Designing a minibinder against a Zn-ribbon OB-fold protein

The target was a Zn-ribbon domain-containing OB-fold protein from Sphingomonadaceae, possibly a single domain of it.

Target sequence: MIEASPKDLDAPYWAALEQGRLNLPTCKNCGVWHWPPVSRCAECDSWGLDWHDIPLEGEIFSWTRTWHPFGGTEGLEKPFVTVVVAIPAAGNRRLMGLLEGVADTAPVPIGAAVKGRVSHTRYGETEIPTILWHLAARDGDAQ

The site consisted of strands and adjoining loops, and it faced a 64-residue minibinder.

Starting binder sequence: MKKRITITIRNVDKDPDVDRVMKELQRLARRGEEDSRDFYDDIQEFLQELMELGRLEVEIRVED

Predicted starting complex, target first:
Amino acid sequence: MIEASPKDLDAPYWAALEQGRLNLPTCKNCGVWHWPPVSRCAECDSWGLDWHDIPLEGEIFSWTRTWHPFGGTEGLEKPFVTVVVAIPAAGNRRLMGLLEGVADTAPVPIGAAVKGRVSHTRYGETEIPTILWHLAARDGDAQ
Amino acid sequence: MKKRITITIRNVDKDPDVDRVMKELQRLARRGEEDSRDFYDDIQEFLQELMELGRLEVEIRVED
Repeated sequence: MIEASPKDLDAPYWAALEQGRLNLPTCKNCGVWHWPPVSRCAECDSWGLDWHDIPLEGEIFSWTRTWHPFGGTEGLEKPFVTVVVAIPAAGNRRLMGLLEGVADTAPVPIGAAVKGRVSHTRYGETEIPTILWHLAARDGDAQ
Repeated sequence: MKKRITITIRNVDKDPDVDRVMKELQRLARRGEEDSRDFYDDIQEFLQELMELGRLEVEIRVED
């Protein structure tokens, strides 16, 4: 049996992003969520993953606002906000992405609900699929 | 010609394990005061890993 490298293990994630979808895996045997994917489950020692379509919805876990023009970020307007988003539908696994729709100095609320969309972001000379998150409006919150 | 980069990190949950790892980031920053791209790539990679471990609010600013 030829085992795929760790990079190849995430191929379904990237393929789904190219189609505007989010795919995340569980252990085929015990159903525990993994991210990043692993070839051998840390919980039950089994091999194999099942991939599931997951809603692009989550909660902000942490964030960074970056004013510095790090190399490779020439395609990003400064400041830009990177977020880690917890995904409740996928066992609270956490994904990185960009947060849009927040003023340059506005506070970013940890724990806030977000919805995502798949876009492409240019990093250096490469365009890759990325998740762009935005704050979800509370239904009926009209203060 | 040199720019000062300020990294401000707030550990929301005040997790002492996160605080310990943040101390290592500060030590790495002091050792690598040079402006080399490799130094800042290392800092950013480390910071991204820390963001996945703890609830952090981070500002990275540039001052003249």

On the target, a strand running from Phe61 to Thr66 led into a loop bearing Trp67, His68, Pro69 and Phe70, with Val84, Arg94, Met96 and Ile110 nearby. The binder's second strand paired with that strand through backbone hydrogen bonds, while its second helix lay across the neighbouring side chains.

All structures and binding outcomes here were computed predictions, not measurements. Each candidate carried substitutions in the binder and was compared with the parent, the best design up to that point.

1. Gly54Ile and Leu56Gln changed a loop glycine that grazed the target's Phe61 and Ser62, and a leucine whose backbone paired with target Trp63. The candidate was predicted to weaken binding greatly and was dropped. No reliable bound arrangement emerged. The loop may have needed glycine's flexibility, or the strand a nonpolar side chain, but the two effects could not be separated.

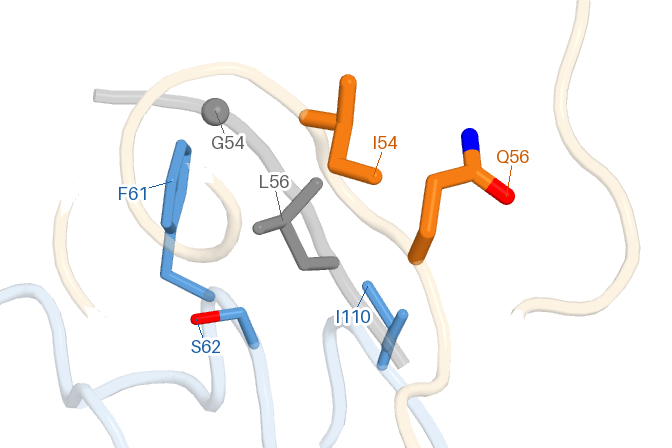
Leu56Gln and Gly54Ile with target Phe61, Ser62 and Ile110, showing old side chains in gray, new ones in orange and target residues in blue. Throughout, dashed lines are the polar contacts of just the one model drawn; only those that persist from model to model count as bonds in the text.

2. Leu53Met and Val62Ile altered a helix residue in faint contact with target Phe61 and Arg94, and a strand residue resting on target His68. Predicted binding hardly moved, so the parent stayed. Met53 only brushed target Phe61, while Ile62 added target Pro69, apparently too small a gain to matter.

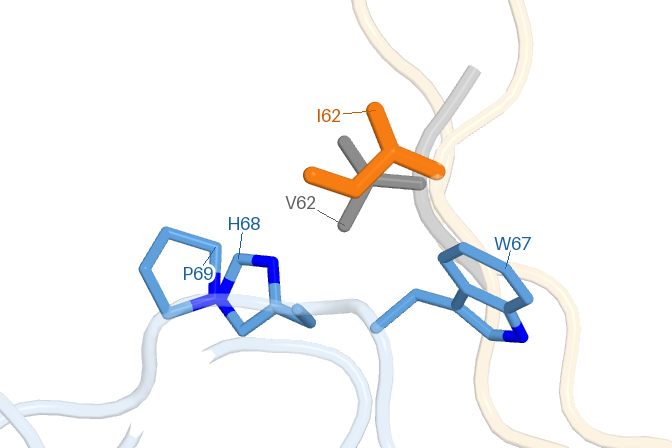
Val62Ile beside target Trp67, His68 and Pro69.

3. Leu47Lys, Leu53Met and Glu57Ser came together. Leu47 had skimmed target Thr64, Leu53 had lain at the interface's edge, and Glu57 had pressed against target Trp63 and Ile110. A severe weakening of binding was predicted, and none was kept. The complex could not be modelled with confidence. Since Leu53Met had been tolerated before, the likelier causes were a poorly accommodated charge at 47 or lost packing at 57.

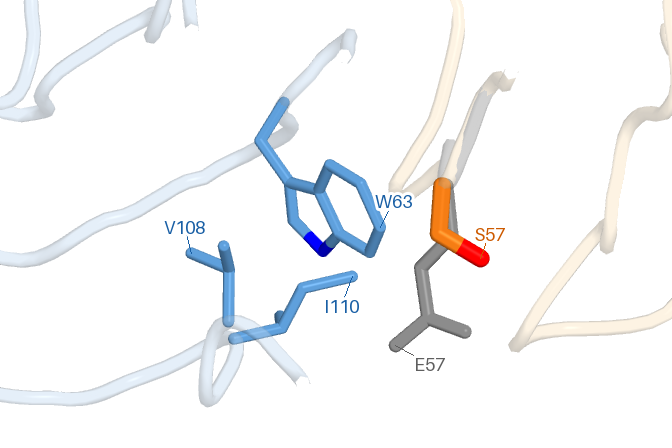
Glu57Ser with target Trp63, Val108 and Ile110.

4. Leu47Ile and Glu52Met both lay in the second helix. Leu47 had lightly touched target Thr64, while Glu52 had contacted target Val84 and made a backbone hydrogen bond to target Arg94. The pair was predicted to strengthen binding, and this candidate became the parent. Ile47 remained marginal, but Met52 kept the old contacts and added packing against the target's Arg94 and Met96. A flexible nonpolar chain probably suited this largely greasy patch better than a carboxylate, though neither substitution was tested alone.

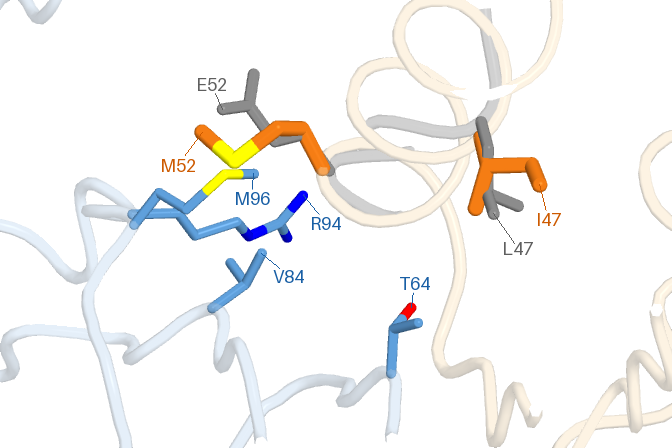
Glu52Met and Leu47Ile among target Thr64, Val84, Arg94 and Met96.

5. Lys3Leu replaced a lysine with no lasting target contact, and Met51Val replaced a methionine spanning the target's Ser62, Trp63, Thr64, Thr82 and Val84. Binding was predicted to stay about level, and the parent was retained. Val51 held the backbone hydrogen bond to target Ser62 but packed only against target Val84, while Leu3 took over target His68 from the binder's Ile5. The contacts did not explain why so much lost packing cost so little.

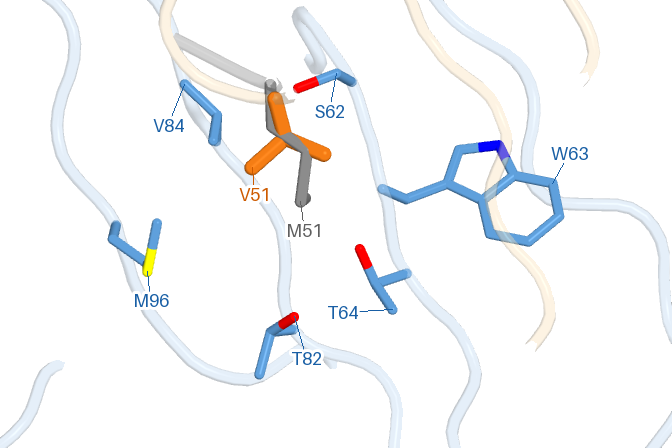
Met51Val facing target Ser62, Trp63, Thr64 and Val84.

6. Lys3Arg changed the same lysine, and Glu59Tyr changed a strand residue lying against target Trp63. The prediction showed no real change in binding, so neither was adopted. Arg3 found no stable partner, whereas Tyr59 spread over the target's Trp63, Arg65 and Trp67. Covering more surface evidently did not guarantee a benefit.

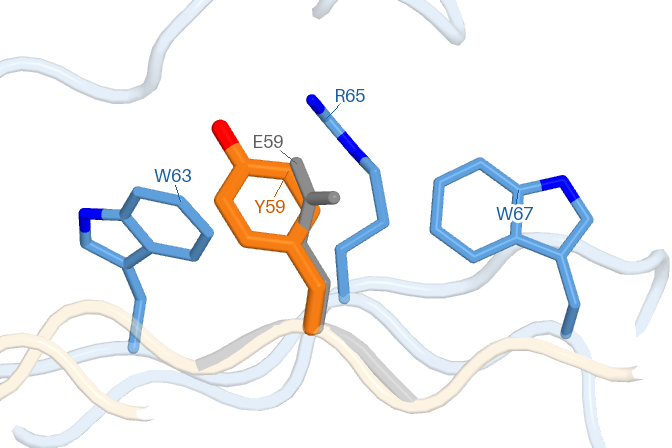
Glu59Tyr beside target Trp63, Arg65 and Trp67.

7. Ala29Leu altered a first-helix residue without steady target contact, and Leu56Val altered the backbone partner of target Trp63. Together they were predicted to strengthen binding, and both were carried forward. Leu29 stayed off the target, Val56 preserved the pairing, and the binder's Tyr40 regained a contact with target Phe70. Valine's preference for strands, or better internal packing by leucine, may have steadied the binder.

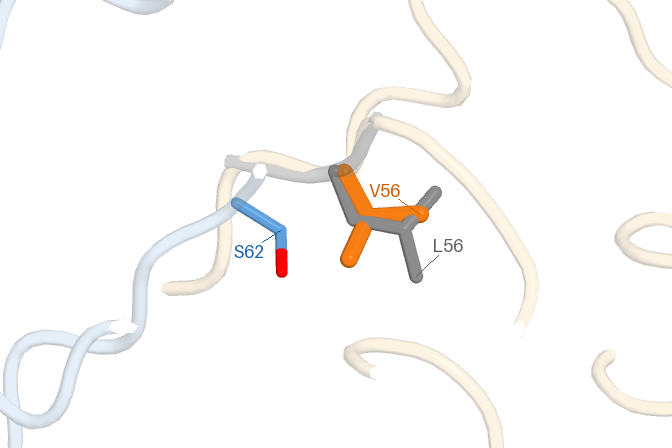
Leu56Val near target Ser62.

8. Glu45Ala removed a charge that had no regular target partner, while Met51Leu changed the residue nestled among target Ser62 to Thr64 and Thr82 to Val84. Predicted binding was essentially unchanged, and the parent stood. Leu51 kept the first stretch and exchanged the second for target Met96. The binder's Val58 gained a hydrogen bond to target Thr64 and its Glu59 a salt bridge to target Arg65, but its Ile60 left target Thr64. Gains and losses plausibly cancelled.

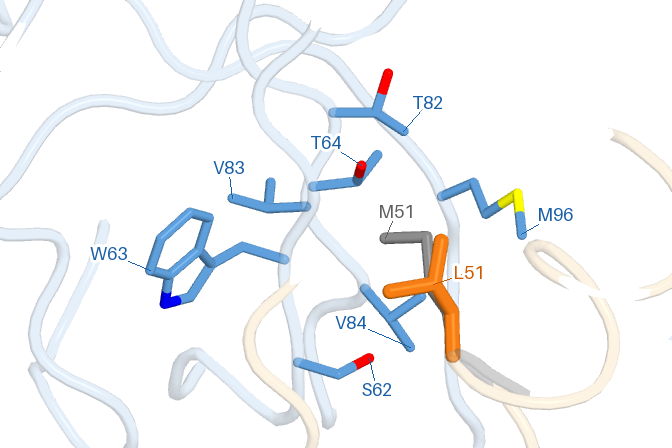
Met51Leu amid target Ser62 to Thr64, Thr82 to Val84 and Met96.

9. Tyr40Thr and Glu57Lys replaced a ring touching target His68 and Phe70, and a glutamate touching target Trp63 and Ile110. They were predicted neither to strengthen nor to weaken binding appreciably, and were set aside. Thr40 retained only target Phe70, while Lys57 kept both partners. Tolerance of the charge reversal suggested that position 57 packed mainly through its hydrocarbon stem.

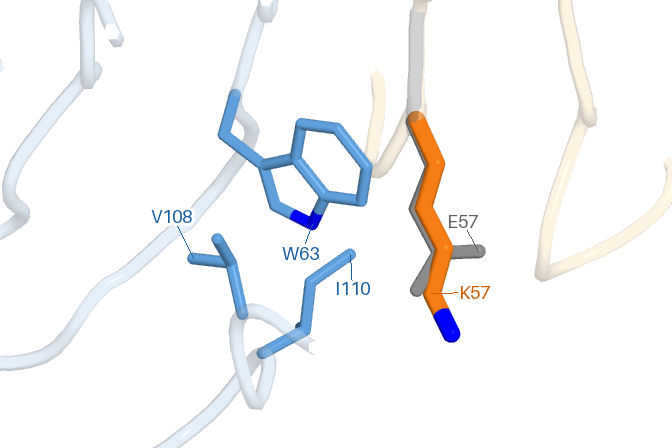
Glu57Lys with target Trp63, Val108 and Ile110.

10. Lys3Ile, at a position lacking steady contact, accompanied Ile60Tyr. Ile60 had fitted against the target's Thr64, Thr66 and Phe70 while pairing with the backbones of its Arg65 and Trp67. Binding was predicted to weaken sharply, and the candidate was discarded. Tyr60 kept the pairing and target Phe70 but lost both threonines. The binder's Ile3 made no lasting contact, and its Ile5 lost target His68. The ring was probably too bulky, and new contacts from binder Arg10 to target Ile110 and binder Glu59 to target Arg65 did not compensate.

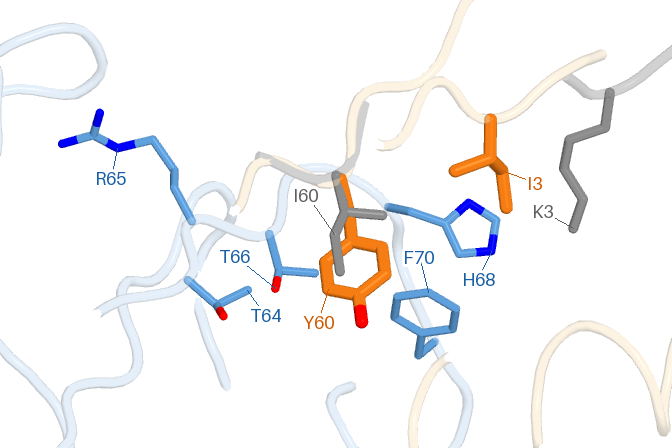
Ile60Tyr and Lys3Ile with target Thr64, Thr66, His68 and Phe70.

11. Ile5Val, Arg55Tyr and Glu59Tyr changed three contacting residues. Ile5 had met target His68, Arg55 target Phe61 and Ile110, and Glu59 target Trp63 and Trp67. The trio was predicted to weaken binding greatly and went no further. Each new residue kept the same partners, so the contacts offered no explanation. The earlier tolerance of Glu59Tyr pointed tentatively to position 5 or 55.

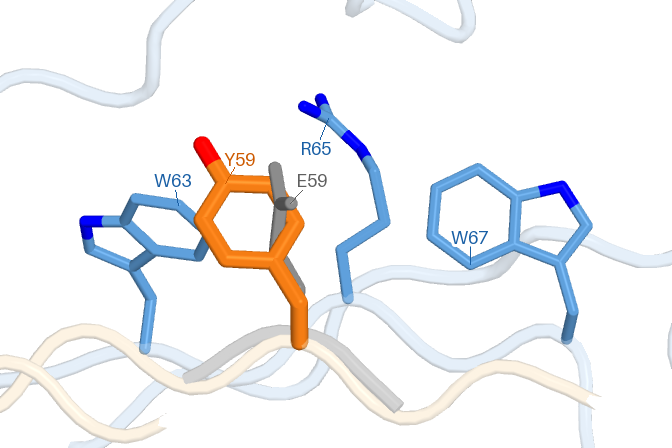
Glu59Tyr shown against target Trp63, Arg65 and Trp67.

12. Met51Tyr and Leu53Gln replaced the methionine bridging two target strands and the leucine grazing target Phe61 and Arg94. Much weaker binding was predicted, leaving the parent in place. Tyr51 formed hydrogen bonds with target Thr64 but lost the backbone bond to target Ser62, which now bonded to the binder's Gly54 and Val56. Gln53 made no steady contact, and the binder's Met52 lost its packing against target Val84, Arg94 and Met96. The rigid ring may have displaced the helix.

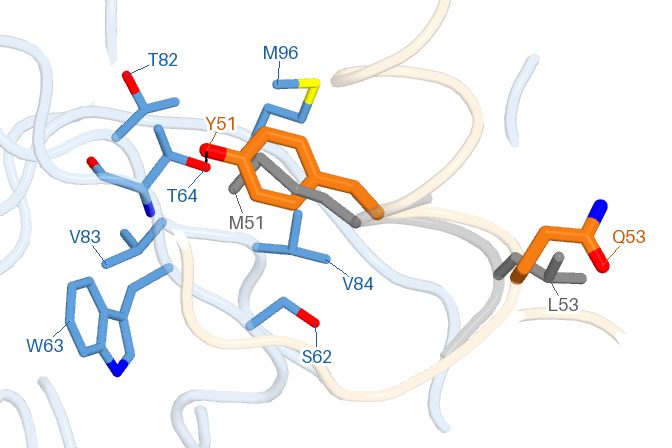
Met51Tyr and Leu53Gln near target Ser62, Thr64, Val84 and Met96.

13. Met51Tyr was next paired with Glu57Asp, changing the same bridging methionine and shortening the residue against target Trp63 and Ile110. This candidate was predicted to weaken binding severely and was not kept. It gave no trustworthy complex to inspect. Two large losses sharing Tyr51 implicated the ring, although the accompanying substitutions could have contributed.

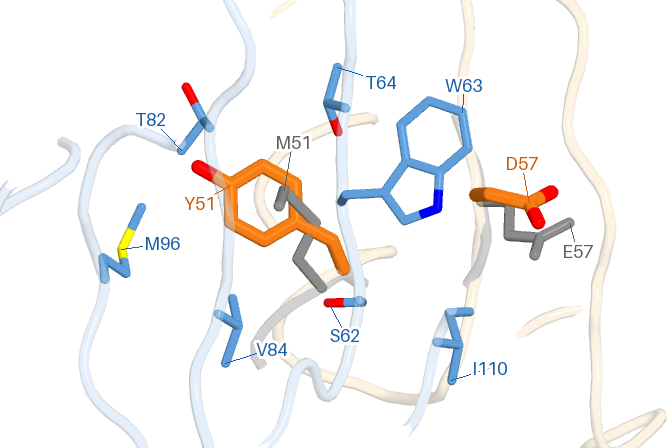
Met51Tyr and Glu57Asp with target Trp63, Thr64, Val84 and Ile110.

14. Val12Leu, Val58Ile and Val62Leu each added one carbon. Val12 had just reached target Ile110, Val58 had paired with target Trp63 and Arg65 while touching target Thr64, and Val62 had rested on target His68. The combination was predicted to strengthen binding and became the parent. Leu12 now packed against target Ile110, Ile58 kept its partners, and Leu62 added target Pro69. Slightly larger side chains probably filled gaps. No single one could be credited, and reaching target Pro69 had not sufficed in candidate 2.

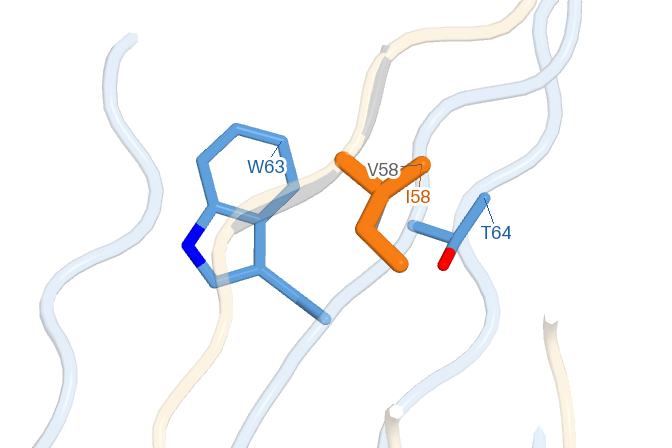
Val58Ile beside target Trp63 and Thr64.

15. Pro16Ala changed a first-helix residue with no stable target contact, and Met51Ala trimmed the side chain touching target Ser62 to Thr64, Thr82 to Val84 and Met96. Predicted binding weakened greatly, and both were rejected. Ala16 remained off the interface, while Ala51 kept only the backbone hydrogen bond to target Ser62. Losing all packing at 51 was the likeliest cause.

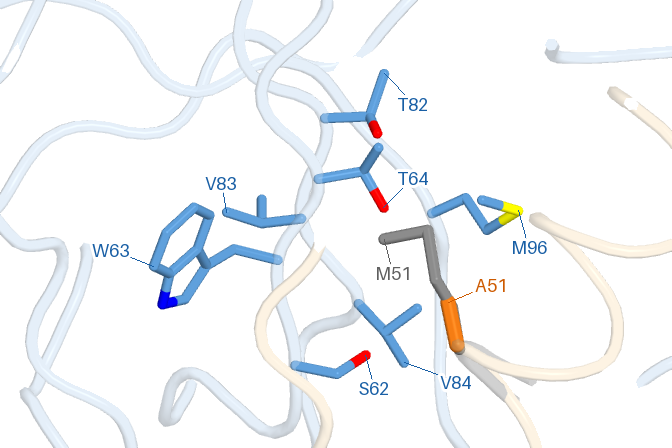
Met51Ala facing target Ser62 to Thr64, Thr82 to Val84 and Met96.

16. Leu53Ala and Arg61Val shortened a leucine that brushed target Phe61 and Arg94, and an arginine lying on target Trp67. They were predicted to weaken binding, so the parent remained. Ala53 lost its faint contacts, Val61 still met target Trp67, and the binder's Glu59 gained packing and a salt bridge with target Arg65. The contacts left the cause unclear, though the smaller side chains may have buried less surface.

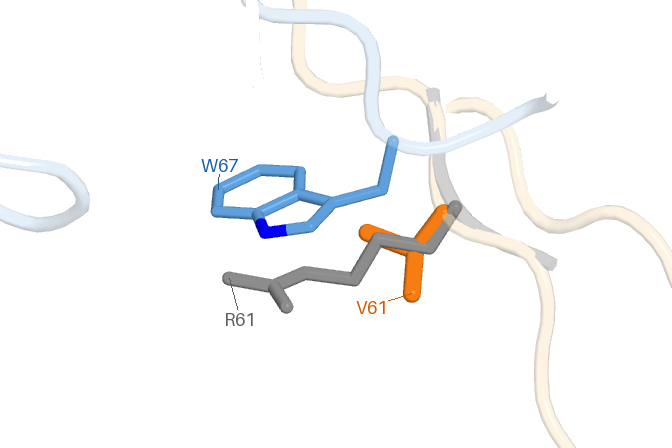
Arg61Val next to target Trp67.

17. Gln44Arg altered a helix residue against target Phe70, and Ile60Val altered the strand residue against target Thr64, Thr66 and Phe70. Binding was predicted to be much the same, and neither was taken forward. Arg44 kept its contact and added a hydrogen bond to the backbone of target Gly71. Val60 preserved the strand pairing but lost target Thr64, so a small gain may have offset a small loss.

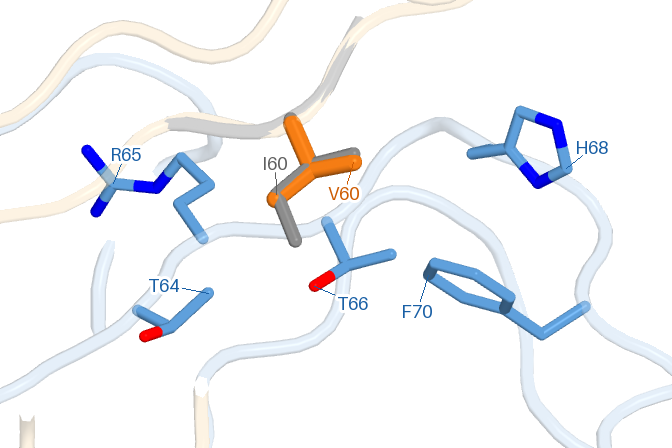
Ile60Val with target Thr64, Arg65, Thr66, His68 and Phe70.

18. Tyr40Gln and Gly54Phe replaced the ring on target His68 and Phe70, and the glycine skimming target Phe61 and Ser62. The pair was predicted to weaken binding and was dropped. Gln40 kept target Phe70 and traded target His68 for a hydrogen bond to the backbone of target Gly71. Phe54 gained nothing, while binder Arg55 lost target Ile110 and binder Glu59 lost target Trp63. Because threonine had been tolerated at 40, a disturbed loop at 54 seemed the likelier cause.

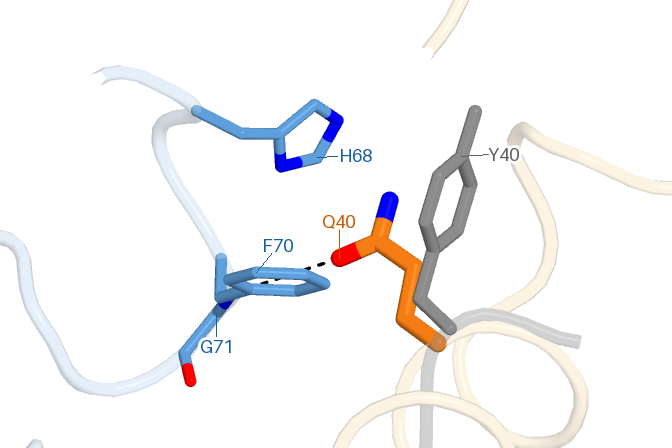
Tyr40Gln near target His68, Phe70 and Gly71.

The best design overall was candidate 14, which carried Val12Leu, Ala29Leu, Leu47Ile, Glu52Met, Leu56Val, Val58Ile and Val62Leu. Together these were predicted to strengthen binding greatly over the start, and the interface was modelled with confidence.

Final binder sequence: MKKRITITIRNLDKDPDVDRVMKELQRLLRRGEEDSRDFYDDIQEFIQELMMLGRVEIEIRLED

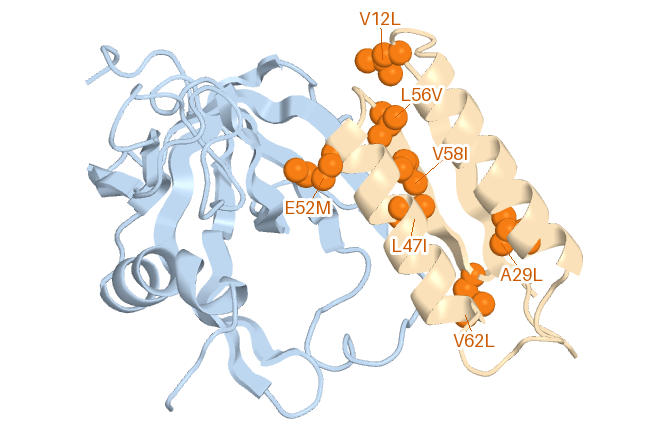
The whole final complex, with the target in pale blue, the binder in pale orange and side chains that differ from the start as orange spheres.

The predictions favored a binder that paired with the target's strand through the backbones of positions 56, 58 and 60, using branched nonpolar residues: valine at 56, isoleucine at 58, and isoleucine or valine at 60. On the binder's helix, they favored a medium-sized nonpolar residue at 51, where methionine reached the most partners and leucine or valine was tolerated, and methionine at 52 against the target's Val84, Arg94 and Met96. At the margins, the preferred design placed Leu12 and Arg55 on target Ile110, and gathered Ile5, Tyr40 and Leu62 around the target's loop from His68 to Phe70. Binder position 57 accepted a long side chain of either charge.

The predictions disfavored tyrosine at binder positions 51 and 60, alanine at 51, and bulky replacements for Gly54. Less certainly, they argued against lysine at 47, short side chains at 57, and small or polar ones at 53. All these preferences were inferred from combined substitutions, but overall, modest nonpolar adjustments that preserved the strand pairing fared better than new aromatic rings.